Substitutions in an antibody Fv against a Thermotoga HMA domain

A tyrosine stood out from the β-sheet of the target, an HMA domain-containing protein from Thermotoga. It shared the site with aliphatic side chains, a glycine, a strand bearing an aspartate and a glutamate, and adjoining helical segments.

Target sequence: MRRLNYFMLKGAKTEEDYKRVKEAIEKLDGVFKVDYEMAAEVVGVDYDDEKVSKEQIKSAVDSLGYTLII

Starting Fv: VH: QVQLQQSGPRLVRPSQTLSLTCAISGDSIDNQEYTWSWIRQSPSRGLEWLGRTFYFNRWLNDYAVSVKSRITVNPDTSRNQFTLQLNSVTPEDTALYYCARYPRRFNFSDEDKDHYWGQGTLVTVSS VL: QSALTQPASVSGSPGQSITISCTGTSSNIGAFDDVNWYQQHPDKAPKVLLYEVSKRQSGVSSRFSGSKSGNTASLTISGLQAEDQADYHCSSRASSSQRVFGGGTKLTVL

In silico complex, binder last:
Amino acid sequence: MRRLNYFMLKGAKTEEDYKRVKEAIEKLDGVFKVDYEMAAEVVGVDYDDEKVSKEQIKSAVDSLGYTLII
Amino acid sequence: QVQLQQSGPRLVRPSQTLSLTCAISGDSIDNQEYTWSWIRQSPSRGLEWLGRTFYFNRWLNDYAVSVKSRITVNPDTSRNQFTLQLNSVTPEDTALYYCARYPRRFNFSDEDKDHYWGQGTLVTVSS
Amino acid sequence: QSALTQPASVSGSPGQSITISCTGTSSNIGAFDDVNWYQQHPDKAPKVLLYEVSKRQSGVSSRFSGSKSGNTASLTISGLQAEDQADYHCSSRASSSQRVFGGGTKLTVL
């Protein structure tokens, strides 16, 4: 099913950090759109949960040195 | 139908605070699908985005770098309105001020992504 | 100095198509699909025509279309009409928190 989830993002401080996270998530098969609200410290992900899981999204982000809270 | 109605003084003296109000009808200021912005327009600088307030699990603000030290945008949920305060004004702050509703990019529906702007308020900063 | 560059003026005849450009950088137009176009008649508030590069606001004619390539966004008006004579502005998201505007373009319909 198609999901739109907002996840807290820790360890990212700059616009460039958030852009790195966005780009990493966008590479996953099943992700339609990624955006972020730095004021709220969140990343929003629009995805097909039959193709990609929250755990896979988290893994992609955490491998960059940040922490995504699912 | 959504409507934004502006009010506030049209003449402000240098060094004082410019204050404007934008009253909302047809929508609620705490609707998480939208952000509530102030934009100004002058002949010399054109359109300038100044800042926004929005509700996303809590009240949040973003301000343009050029005015960040002087600006506050406040929601008032009981009156369904939001305000602009711009401190320490100079004649360079003379402009036509607009409030606006901008949709957040992040929803599944395109049906209500309409933008709305207020009518504009000309504020003159002069002795 | 505007963050986005637009031509100061363009002109066209009724029935023609015209295109207005809006050039930014890899940090704004190049980084986000979040370009708005506005029409402003004299003494009126700007009216949003397009948002997210190419999506039309409710009630806006399909004669107005938008696109972008690299750091440049374009507004195309087909079937030009006398009522299209106005100022046209672009804006783009420039970060999570910032939006920037172009300097505006005066369209004259001859």

Numbering is sequential along each chain. Binder residues carry HC or LC, for heavy or light chain, and unprefixed residues are the target's. Every structure and binding effect here was computed rather than measured.

In the starting model, CDR-H3 lay across the sheet around that tyrosine, Y6, while CDR-H2 covered E37 and the helical A39 and A40. The light chain reached E15, D35, Y36 and M38.

1. Relative to the starting design, HC L60Y with LC R93Y was predicted to make the interaction far weaker. HC L60 in CDR-H2 had rested against A39 and A40, while LC R93 in CDR-L3 had paired with D35 and hydrogen-bonded to the Y36 backbone. The mutant could not be placed reliably on the target. Crowding at the alanines and loss of the salt bridge were both plausible causes, and neither substitution was kept.

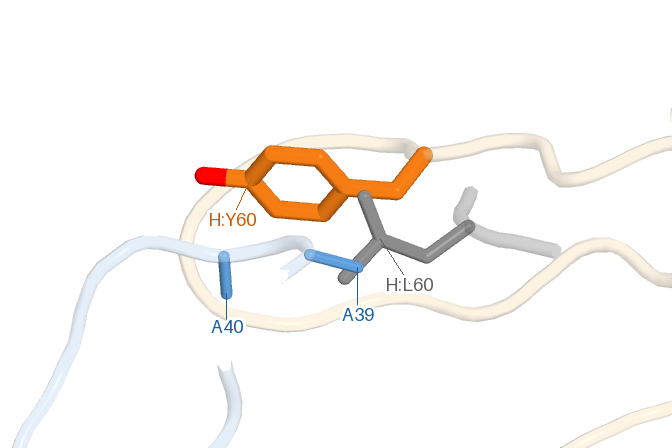
HC L60Y beside target A39 and A40, with the old side chain gray, the new one orange and target residues blue. Only one of the repeated predictions is pictured each time, with dashes for its possible hydrogen bonds; the description keeps to bonds found in a majority of the models.

2. When HC F106W and HC F108R were applied in CDR-H3, predicted binding persisted about unchanged. HC F106 had spread over the sheet, including L4, Y6 and G44. Tryptophan preserved much of that footprint and hydrogen-bonded to D35, although the backbone bond to Y6 went. Arginine gave up the contacts of HC F108 with L4 and D46. Gains may have offset losses, and the starting design stayed.

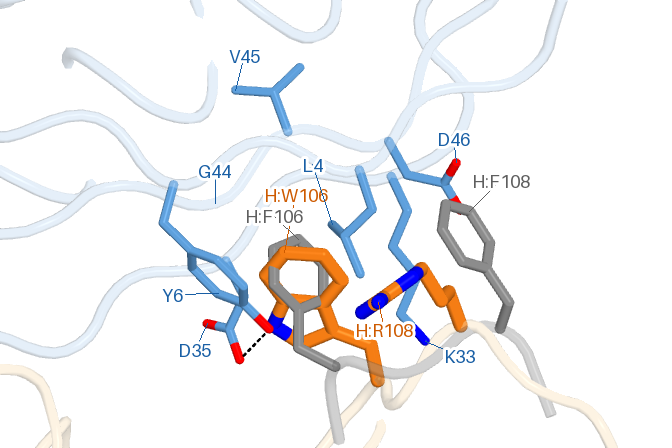
HC F106W and HC F108R with target L4, Y6, D35, G44 and D46.

3. In silico, HC R105K with LC S96V lowered affinity sharply. HC R105 in CDR-H3 had formed a salt bridge with D35, despite lying near K33. LC S96 in CDR-L3 had nestled against Y36 and M38, with hydrogen bonds to E15 and the M38 backbone. Lysine has less reach than arginine and valine lacks serine's hydroxyl, but no dependable complex emerged to show whether either mattered. Both were dropped.

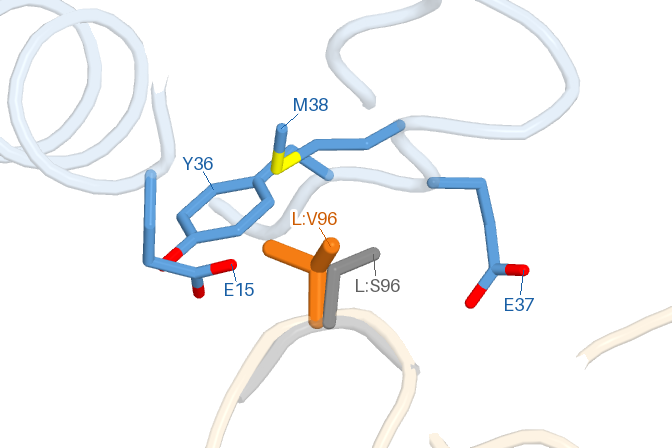
LC S96V, laid onto the earlier design's pose, near target E15, Y36, E37 and M38.

4. Compared with the starting design, HC R58K with LC R93K made the modelled interaction weaker. In CDR-H2, lysine lost the hydrogen bond from HC R58 to the A39 backbone. LC K93 still held D35 and Y36 and also paired with E37, but LC S96 came away from Y36 and M38. Conserving charge was apparently not enough at one or both positions, and the arginines stayed.

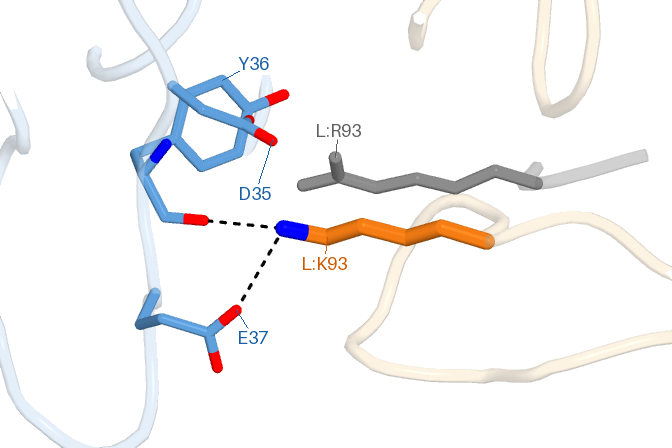
LC R93K beside target D35, Y36 and E37.

5. With HC F106Y and HC N107M in place, the hold on the target was expected to weaken. The tyrosine retained only K33 from the phenylalanine's broad footprint. Methionine, replacing a CDR-H3 asparagine with no lasting contact, merely grazed L4 and Y6. The added hydroxyl may have been hard to accommodate against the sheet, although it was not tested alone. The pair was set aside.

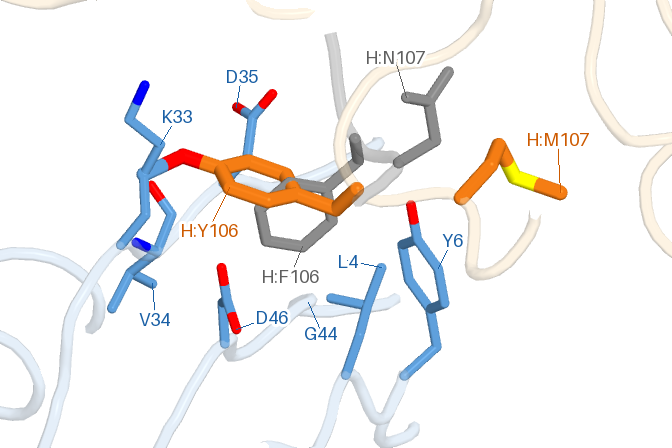
HC F106Y and HC N107M with target L4, Y6, K33, D35 and G44.

6. HC F106T with HC N107L lowered the computed affinity. Threonine only brushed Y6, and the hydrogen bond from HC R104 to Y6 disappeared. HC L107 picked up D35 and G44, part of the vacated surface. A short, polar side chain probably covered too little of the sheet for its neighbour to compensate, and neither substitution was carried forward.

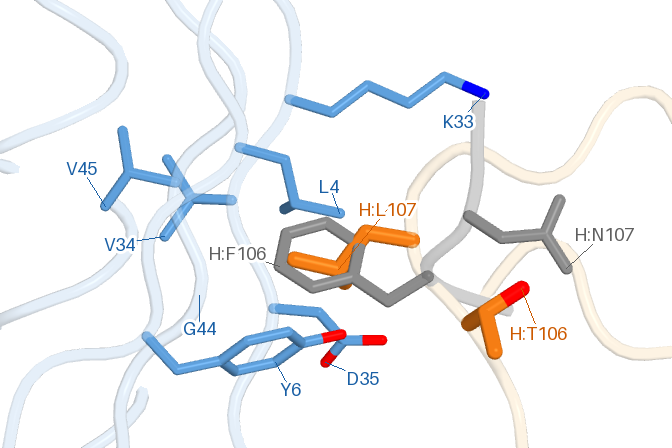
HC F106T and HC N107L near target L4, Y6, D35 and G44.

7. Relative to the starting design, HC R104F made the predicted interaction stronger. This CDR-H3 position exchanged a hydrogen bond to Y6 for packing against E37. HC R105 gained a salt bridge to E37, and HC F106 shifted from L4, K33 and V34 toward Y36 and E37. The gain belonged to this single substitution, though it may have come from the loop resettling without the arginine more than from the new ring. This became the best design so far.

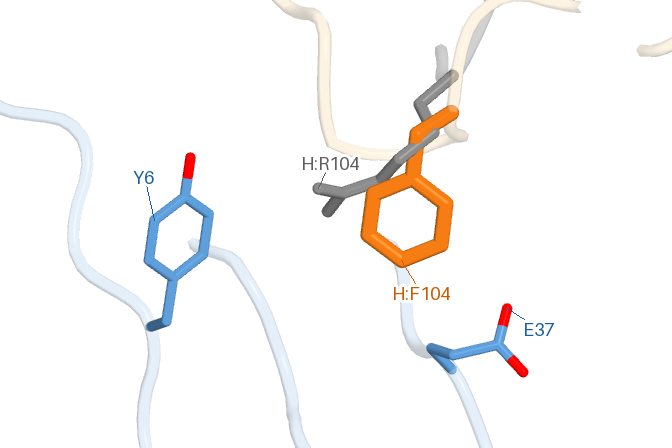
HC R104F with target Y6 and E37.

8. When HC F54W and LC S95N were added, modelled binding stayed about the same. The larger CDR-H2 ring kept E37 and reached A40, while the CDR-L3 asparagine kept E15 and hydrogen-bonded to K19. However, HC R105 lost its bridge to E37, and HC F106 slid back toward L4 and K33. Contacts seemed to have been traded evenly, and the pair was not kept.

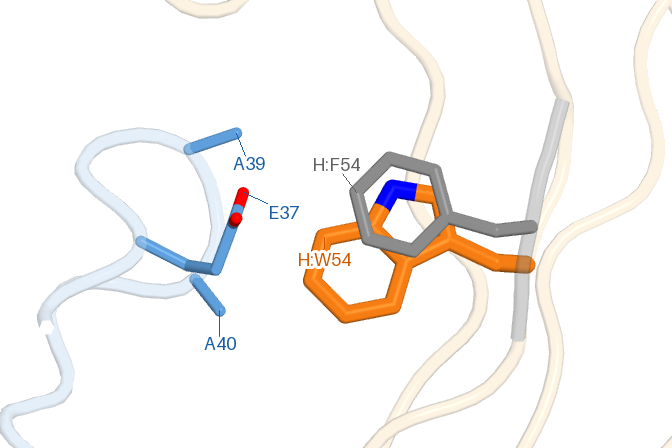
HC F54W beside target E37, A39 and A40.

9. In silico, LC F32I with LC S96E reduced affinity. LC F32 in CDR-L1 had only skimmed E15 and Y36, and isoleucine did no more at D35. LC E96 lost the serine's backbone hydrogen bond to E15, and LC R93 let go of the Y36 backbone. A carboxylate so near E15 was plausibly repelled. Both substitutions were discarded.

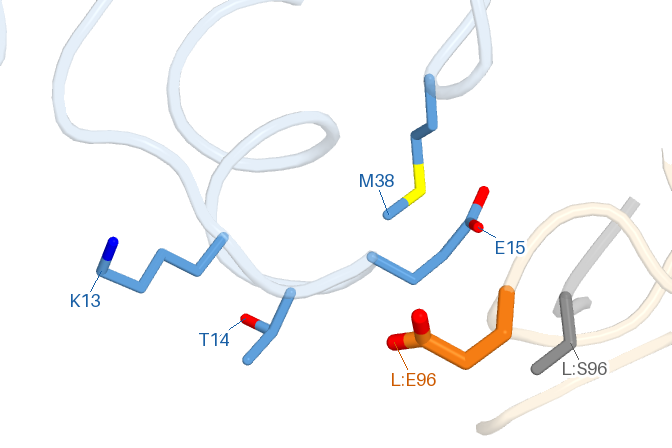
LC S96E near target K13, T14, E15 and M38.

10. Against the best design so far, HC F106R with LC S95K was predicted to make the interaction weaker. HC F106 had covered Y6, D35 through E37, and V42 through G44, whereas arginine made only a backbone hydrogen bond to Y6. LC K95 lay against E15 as serine had. The lost packing seemed the likelier cause, and a new bridge from HC R58 to E41 did not rescue the mutant, which was dropped.

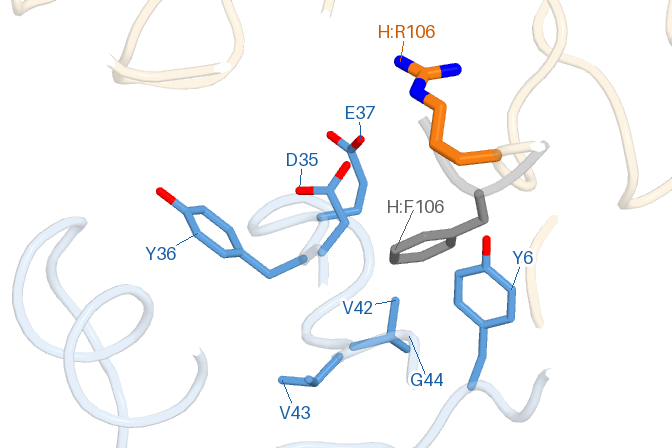
HC F106R with target Y6, D35, Y36, E37, V42 and G44.

11. Once HC L60P and HC F108Y were introduced, binding was expected to weaken. Proline still met A39 and A40. HC F108, however, had by then settled across L4, K33, D35, G44 and D46, and tyrosine held none of them steadily. The hydroxyl may have been costly to bury, or proline may have distorted CDR-H2, where HC F54 moved from E37 to A40. Neither was retained.

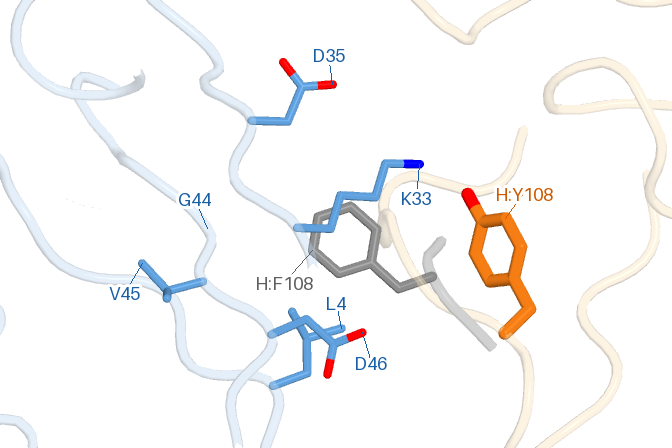
HC F108Y with target L4, K33, D35, G44, V45 and D46.

12. HC R58K with HC F106N greatly lowered the computed affinity. Lysine again failed to hold the A39 backbone. Asparagine contacted only Y6, abandoning the neighbouring strands, and HC R105 lost its bridge to E37. Weakening two loops at once probably accounted for the size of the drop, and the best design so far stood.

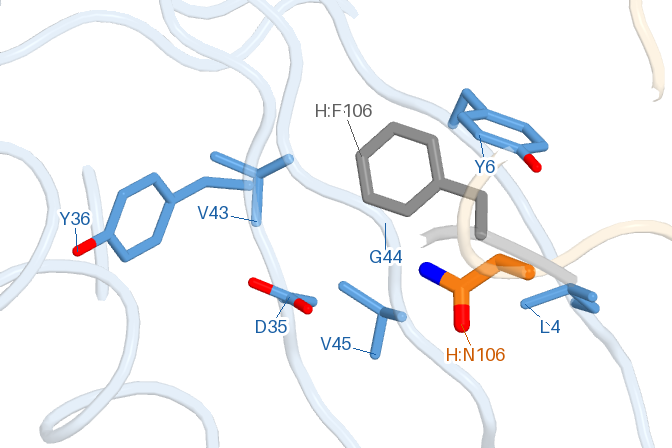
HC F106N near target L4, Y6, D35, Y36 and G44.

13. Relative to the best design so far, HC F104S with LC S96N made the modelled interaction stronger. Serine gave up the ring's contact with E37, while LC N96 kept the backbone hydrogen bond to E15. Elsewhere, HC F108 gained V34 and LC R93 lost its bond to Y36. These contacts did not readily explain the gain, but the ring of HC F104 was evidently dispensable. Both substitutions were carried forward.

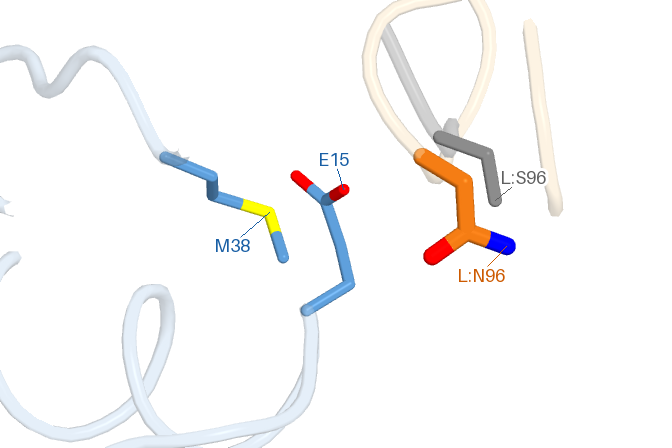
LC S96N beside target E15 and M38.

14. When HC K113E was applied, predicted binding remained essentially unchanged. This CDR-H3 lysine had sat close to the like charge of K33. Glutamate removed that pairing but formed no stable contact of its own, while HC R105 gained a hydrogen bond to the Y36 backbone. The repulsion had presumably cost little, and the lysine stayed.

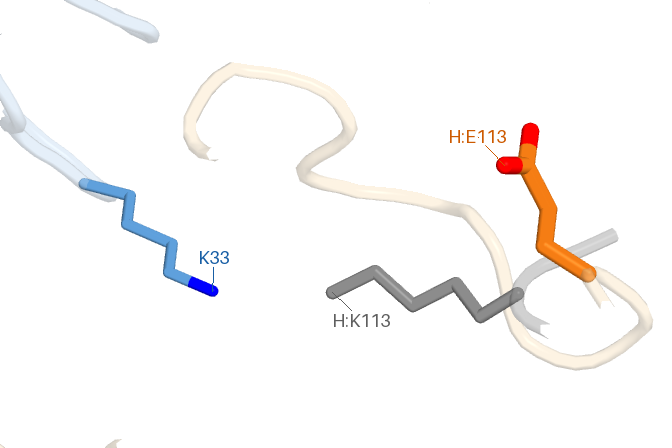
HC K113E near target K33.

15. In silico, HC R105Y with HC F106L raised affinity. Tyrosine traded the arginine's salt bridge to E37 for a backbone hydrogen bond and lay against Y36 and E37. Leucine kept Y6, Y36, E37 and V42, released D35 and G44, and added a backbone hydrogen bond to Y6. HC S104 now hydrogen-bonded to E37, HC F54 reached A39, and HC F108 reached V45. The loop seemed to sit more snugly, though neither substitution could be credited alone. Both were kept.

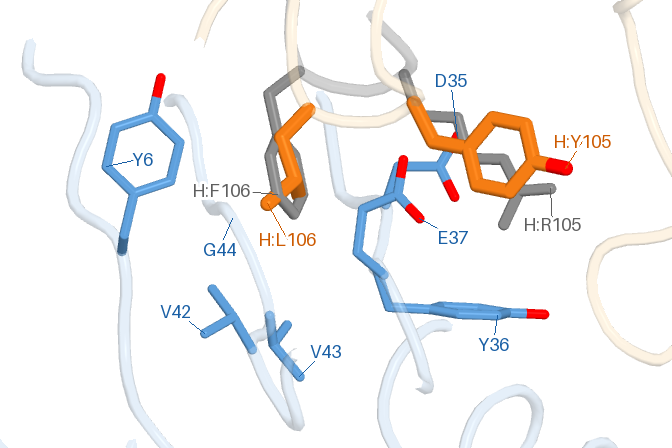
HC R105Y and HC F106L with target Y6, D35, Y36, E37 and V42.

16. Compared with the best design so far, HC L106R was predicted to make the interaction weaker. Arginine preserved the contacts with Y6 and formed a salt bridge to E37, but lost the leucine's packing against Y36, E37 and V42. HC S104 also released E37, and HC Y105 left Y36. This single substitution suggested that an ion pair could not replace nonpolar packing here, and leucine stayed.

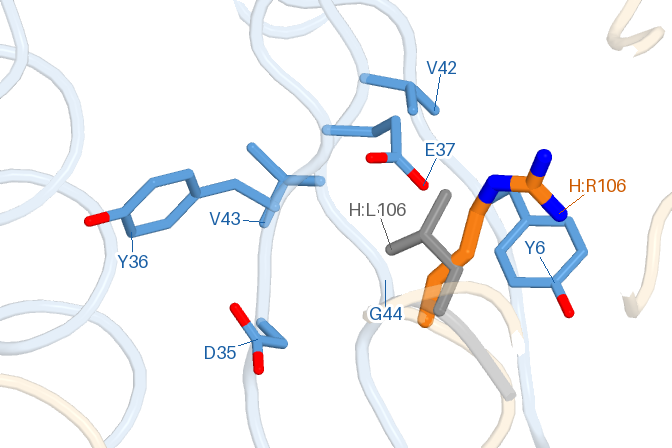
HC L106R with target Y6, Y36, E37 and V42.

The best design overall was mutant 15, predicted to bind far better than the start. It carried HC R104S, HC R105Y, HC F106L and LC S96N.

Final Fv: VH: QVQLQQSGPRLVRPSQTLSLTCAISGDSIDNQEYTWSWIRQSPSRGLEWLGRTFYFNRWLNDYAVSVKSRITVNPDTSRNQFTLQLNSVTPEDTALYYCARYPSYLNFSDEDKDHYWGQGTLVTVSS VL: QSALTQPASVSGSPGQSITISCTGTSSNIGAFDDVNWYQQHPDKAPKVLLYEVSKRQSGVSSRFSGSKSGNTASLTISGLQAEDQADYHCSSRASNSQRVFGGGTKLTVL

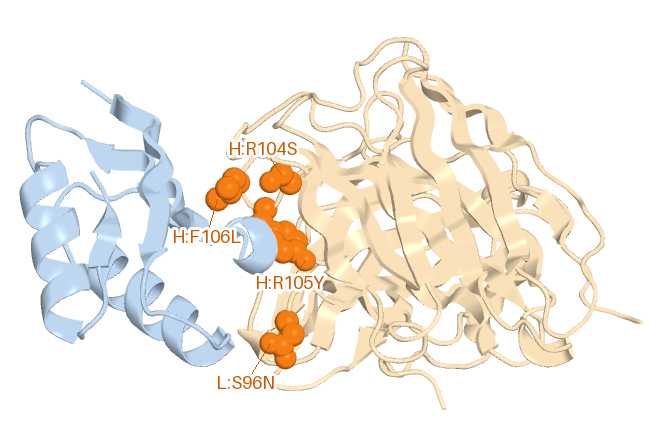
The whole final complex, with the target pale blue, the binder pale orange and side chains that differ from the start as orange spheres.

The predictions favored a binder that laid nonpolar CDR-H3 side chains across the sheet. In the confidently modelled final interface, HC L106 covered Y6, Y36, E37 and V42, while HC F108 spanned L4, K33 through D35, and G44 through D46. HC position 106 suited leucine or phenylalanine and tolerated tryptophan in one pairing. Beside it, the favored residues were uncharged, with HC S104 and HC Y105 both hydrogen-bonding to E37.

Around that core, the favored design met the acidic strand with arginines, HC R52 at E37 and LC R93 at D35, while HC R58 held the A39 backbone. HC F54, HC F56 and HC L60 supplied hydrophobic cover from Y6 and V42 to the helical alanines, though HC R52 and HC F56 were never varied. Near E15, a small, neutral, polar residue suited LC position 96.

The clearest thing to avoid was a charged or strongly polar side chain at HC position 106, where tyrosine also appeared in a weaker mutant. On the less certain evidence of paired substitutions, the predictions also disfavored lysine in place of the interface arginines, valine or glutamate at LC position 96, tyrosine at HC position 108, and tyrosine or proline at HC position 60.